Our target is the bacterial UPF0145 protein JD79_02856.

Target sequence: MLITTTNDVPGHRVEVVLGEVFGLTVRSRHAGAQIGAAMKSLTGGELKGLTKNLEESRQEALGRLTAAAEAAGADAVLAMRFDTTEMGGTWSEVCAYGTACRLARL

Starting minibinder: GKKYDSVLRAQALETLSELDDVFEDLFKEVDDKELKKVIKKYRKLLRKERKKVKSKKSLSLKEWRKAFKRMMKIRGKLGKAYEKYLKEEEKKKQ

All structures and binding effects here are computed rather than measured, so they may be mistaken.

We begin with K3R/D25E/E29Q/G79S. The binder's Asp25 and Glu29 make polar contacts with target Ser28, Arg29 and His30, while its Lys3 and Gly79 only graze the surface. With these changes, the binder is expected to bind about as tightly, so the starting design remains the current lead. Positions 25 and 29 disengage and Ser79 settles against target Met87, suggesting that those polar contacts are dispensable or their loss is offset.

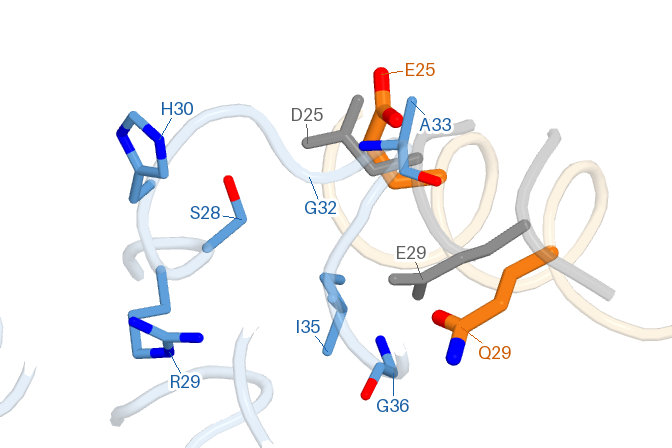
D25E/E29Q near target Ser28, Arg29 and His30, with old side chains gray, new ones orange and target residues blue. In every panel, a dashed line is a polar contact in that particular model; the text counts only contacts that most of the models share.

Next comes V22P/Y82L. Binder Val22 rests on target Ser28 and Trp91, and Tyr82 hydrogen-bonds to target Thr90. With this pair, the modelled binder appears to bind less tightly. No reliable complex emerges, plausibly because proline disrupts the first helix.

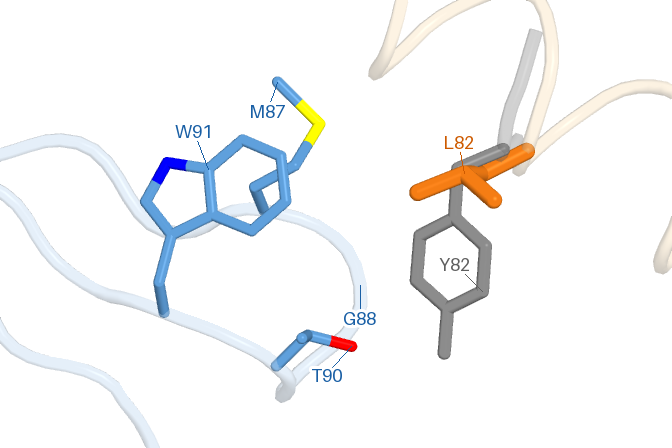
Y82L overlaid on the earlier pose, near target Met87, Thr90 and Trp91.

In E14K/T15S/R75N/G79S, binder Glu14 and Arg75 start out in salt bridges with target Arg64 and Glu93, respectively; the other two positions make little contact. On this prediction, the changes would make binding weaker. The binder's placement is uncertain, but losing both charge pairs is a likely cause.

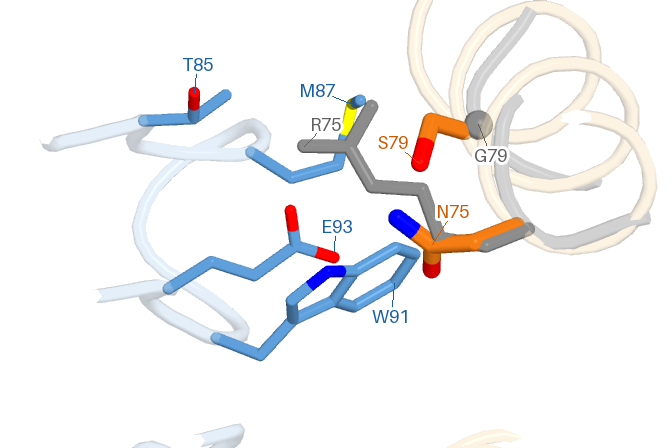
R75N/G79S overlaid on the earlier pose, near target Met87, Trp91 and Glu93.

Now take K3E/T15S/E18D/D25E. The position we have not met is binder Glu18, which hydrogen-bonds to the backbone of target Val26 and pairs with target Arg27 and Arg64. Once these changes are in, predicted affinity is lower. There is no dependable structure, though aspartate may be too short to reach all those partners.

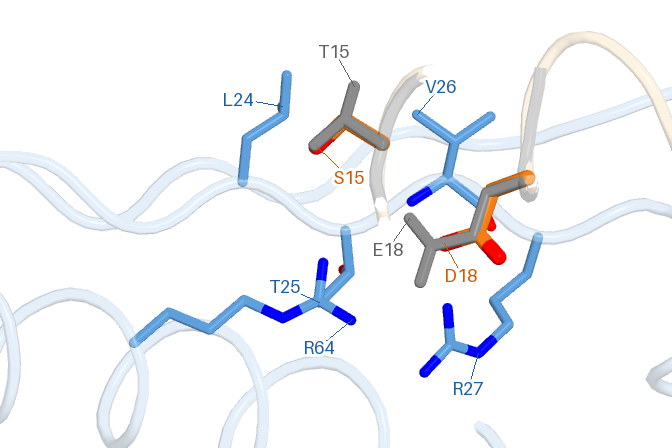
E18D/T15S overlaid on the earlier pose, near target Leu24, Val26, Arg27 and Arg64.

The next step is Q11A/E18Y/M72R/G79P. Besides Glu18 and Gly79, it replaces Gln11, which hydrogen-bonds to the backbone of target Arg64, and Met72, which lies against target Leu24. With these four, the binder is expected to bind less tightly. Its position is unresolved; lost polar contacts and a proline in the third helix are both suspects.

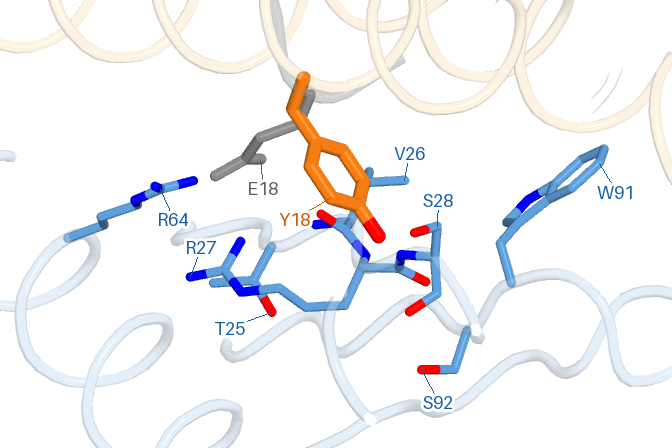
E18Y overlaid on the earlier pose, near target Val26, Arg27 and Arg64.

E14Q/E18F replaces both binder glutamates that pair with target Arg64. With them replaced, the binder appears in the prediction to hold the target less tightly. It finds no clear placement, perhaps because neutral side chains cannot balance the target's arginines.

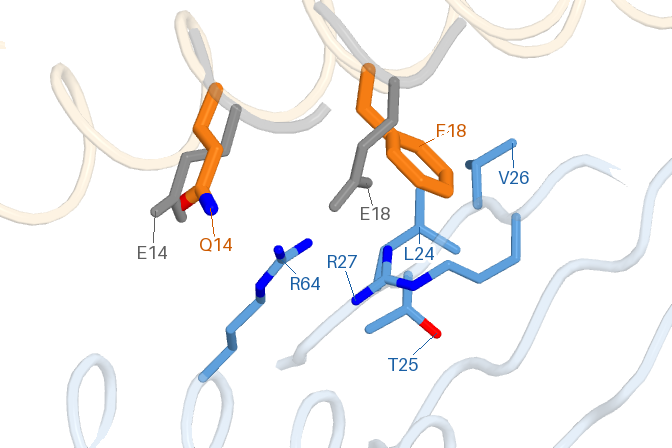
E14Q/E18F overlaid on the earlier pose, near target Val26, Arg27 and Arg64.

Consider T15S/F68I. Binder Thr15 just brushes target Leu24 and Arg64, and Phe68 leans on target Phe22. On this prediction, the pair would make binding much stronger, and it becomes the current lead. Ser15 hydrogen-bonds to target Arg64 and the backbone of target Leu24, Ile68 keeps the Phe22 contact, and binder Leu8 now meets target Ala68 and Ala71. Smaller side chains may let the helices seat more closely, though we cannot credit either change alone.

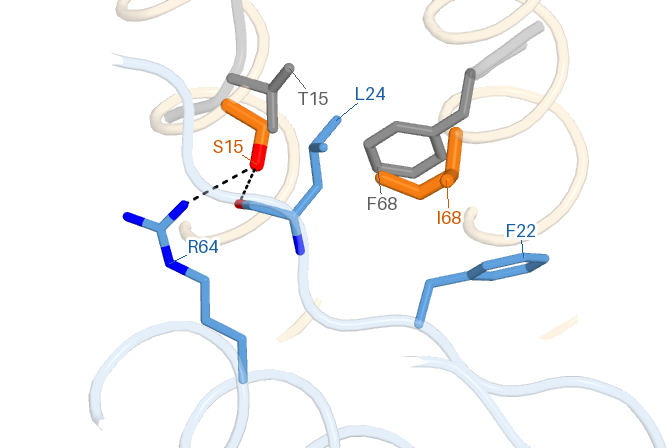
T15S/F68I beside target Phe22, Leu24 and Arg64.

On that lead comes E18L/E29D/L61V/Y82L. Binder Glu18 holds its polar network, Glu29 pairs with target Arg29, and Leu61 and Tyr82 touch target Ala72 and Met87, respectively. Once these changes are in, computed affinity is far lower. No trustworthy complex results, and a greasy leucine facing two arginines is one likely reason.

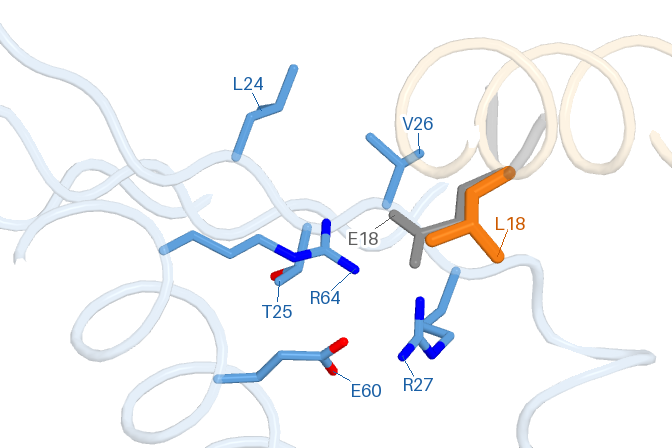
E18L overlaid on the earlier pose, near target Val26, Arg27 and Arg64.

Q11L/E14A alters two binder contacts with target Arg64: Gln11's hydrogen bond to its backbone and Glu14's salt bridge. With this pair, the binder is expected to bind far less tightly. The new contacts are uncertain, but the missing negative charge may be the costly part.

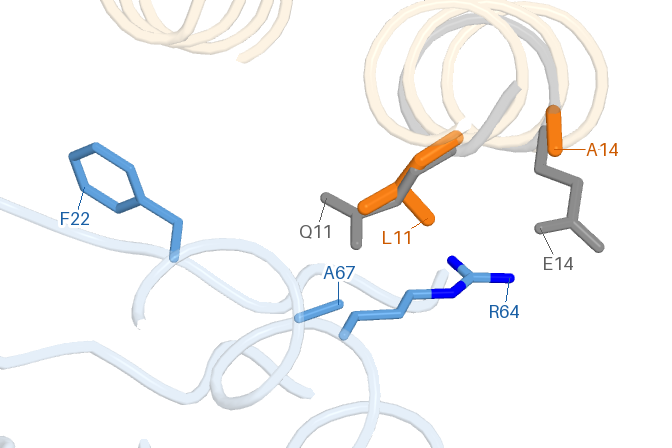
Q11L/E14A overlaid on the earlier pose, near target Phe22, Arg64 and Ala67.

In E18D/R75V, binder Glu18 starts out bridging target Arg27 and Arg64, while Arg75 lies on target Trp91 and pairs with target Glu93. With these changes, the modelled binder appears to bind much less tightly. It has no settled position, possibly because salt bridges suffer on both helices at once.

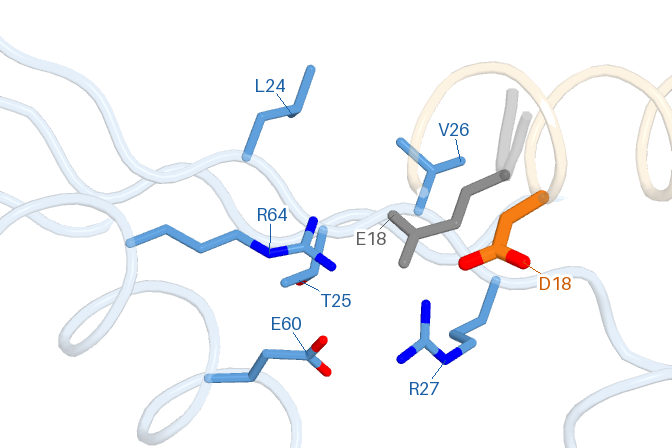
E18D overlaid on the earlier pose, near target Val26, Arg27 and Arg64.

Then we have E14K/I68R, where binder Glu14 pairs with target Arg64 and Ile68 covers target Phe22. On this prediction, the step would make binding far weaker. The geometry is unreliable, but lysine could repel Arg64, and arginine may suit the hydrophobic patch poorly.

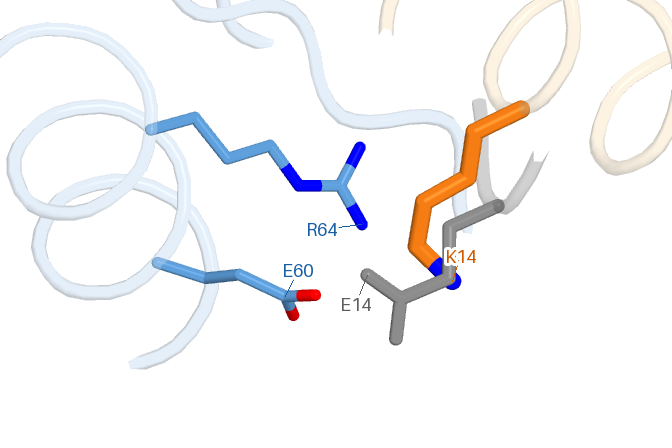
E14K beside target Glu60 and Arg64.

Q11L/D25E changes binder Gln11, bonded to the backbone of target Arg64, and Asp25, bonded to target Ser28. Once both are in the sequence, predicted affinity is higher, and this becomes the current lead. Leu11 nestles against target Arg64, Ala67 and Ala68, while Glu25 keeps the Ser28 bond and reaches target His30. Leucine plausibly suits the small nonpolar alanines. It also appeared in Q11L/E14A, which points to Glu14's loss as the trouble there, although Glu25 may help here.

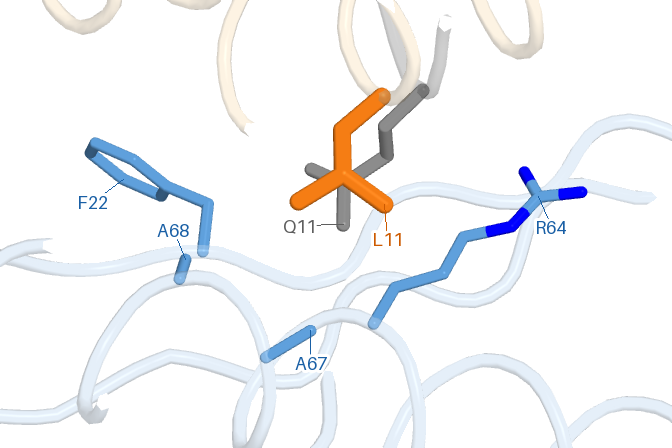
Q11L beside target Phe22, Arg64, Ala67 and Ala68.

Now for M72R/G79R. In the current lead, Met72 rests on target Phe22 and Gly79 skims target Met87. With two arginines, the binder is expected to bind far less tightly. Arg72 pairs with target Glu93 and Arg79 lies on target Thr85 and Met87, but the first helix loses contacts with target Leu24, Val26 and Arg27. Those losses may outweigh the gains.

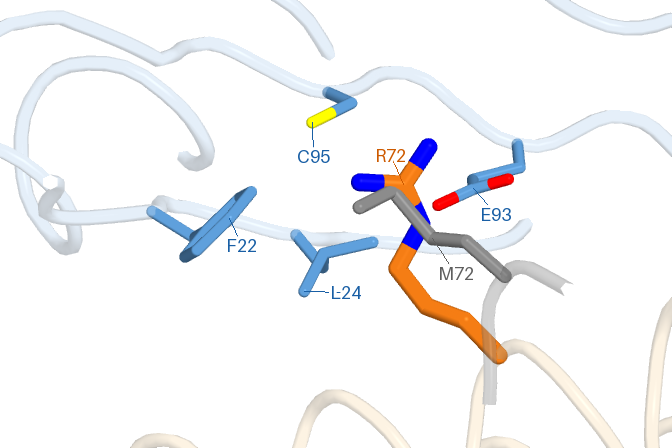
M72R beside target Phe22, Leu24, Glu93 and Cys95.

In L8A/E14H/L61G/K69A, the binder's two leucines initially cover target Ala68, Ala71 and Ala72, while Glu14 and Lys69 pair with target Arg64 and Glu20. With these changes, the modelled binder appears to bind much less tightly. No convincing arrangement emerges, probably because packing and salt bridges go together.

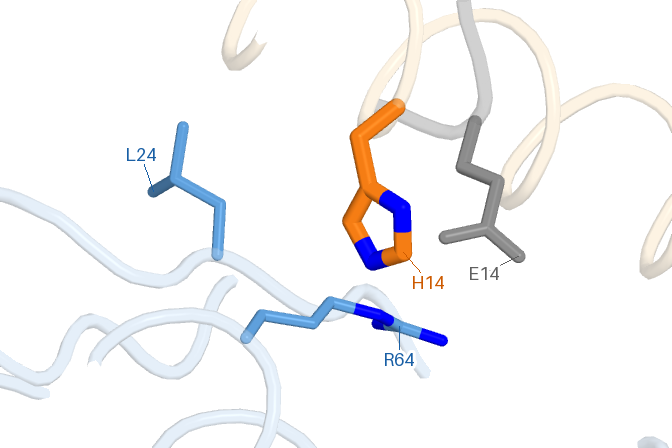
E14H beside target Leu24 and Arg64.

E14A/R75N puts neutral residues in place of the binder's partners for target Arg64 and Glu93. On this prediction, it would make binding far weaker. The binder cannot be placed with confidence, which again suggests that one or both charge pairs matter.

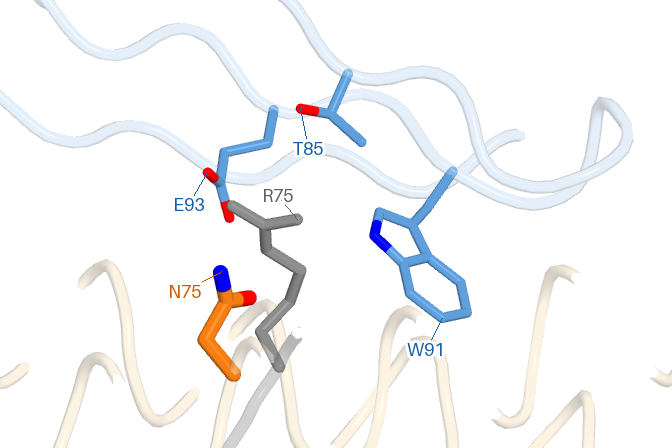
R75N overlaid on the earlier pose, near target Thr85, Trp91 and Glu93.

Next is Y4R/D31T/M72R/G79R. Binder Tyr4 touches target Ala71, Asp31 sits in a loop without a steady partner, and Met72 and Gly79 face target Phe22 and Met87. Once these changes are in, predicted affinity is higher, making this the current lead. Arg72 lies on target Leu24 and Cys95 and pairs with both target Asp83 and Glu93. Arg79 hydrogen-bonds to the backbone of target Glu86, and this time the first helix keeps its hold on target Leu24, Val26 and Arg27. The difference from M72R/G79R alone lies in Y4R, D31T or both, yet their own contacts do not explain it: Arg4 still touches Ala71, and Thr31 remains free.

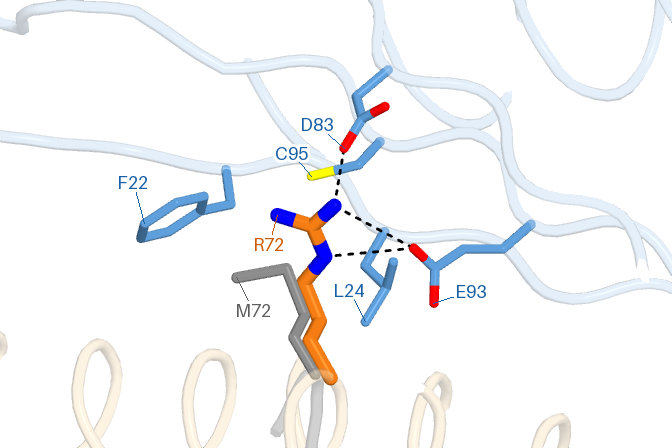
M72R beside target Leu24, Asp83, Glu93 and Cys95.

That design is the best overall. It carries Y4R/Q11L/T15S/D25E/D31T/F68I/M72R/G79R and is predicted to bind far more tightly than the start.

Final sequence: GKKRDSVLRALALESLSELDDVFEELFKEVTDKELKKVIKKYRKLLRKERKKVKSKKSLSLKEWRKAIKRMRKIRGKLRKAYEKYLKEEEKKKQ

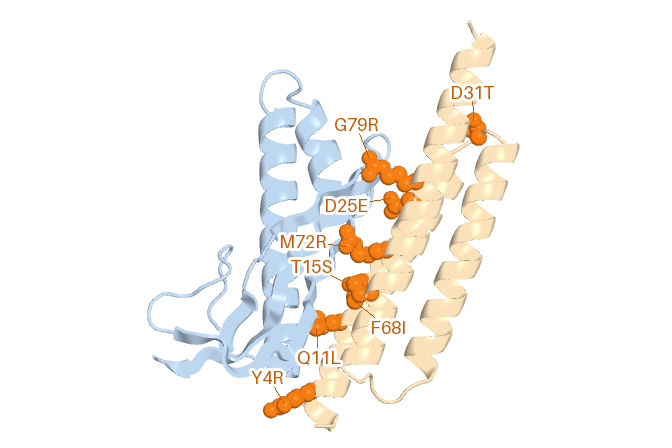
The final complex, with the target pale blue, the binder pale orange and side chains that differ from the start as orange spheres.

So what does this target want? On the binder's first helix, the predictions favor glutamates at 14 and 18 facing target Arg64, with Glu18 also reaching Arg27. They favor a small hydrogen-bonding serine at 15 beside the backbone of target Leu24, and leucines at 8 and 11 over the target's helical alanines. On the third helix, they favor hydrophobic isoleucine at 68 against target Phe22 and arginine at 75 for target Glu93. Arginines at 72 and 79 help only in the company of Y4R/D31T.

The predictions argue against neutralizing or reversing the charge at 14, shortening or replacing Glu18, giving up Arg75, and putting proline in either contact helix. Because every step combines changes, each of these preferences is an inference from the company a change keeps.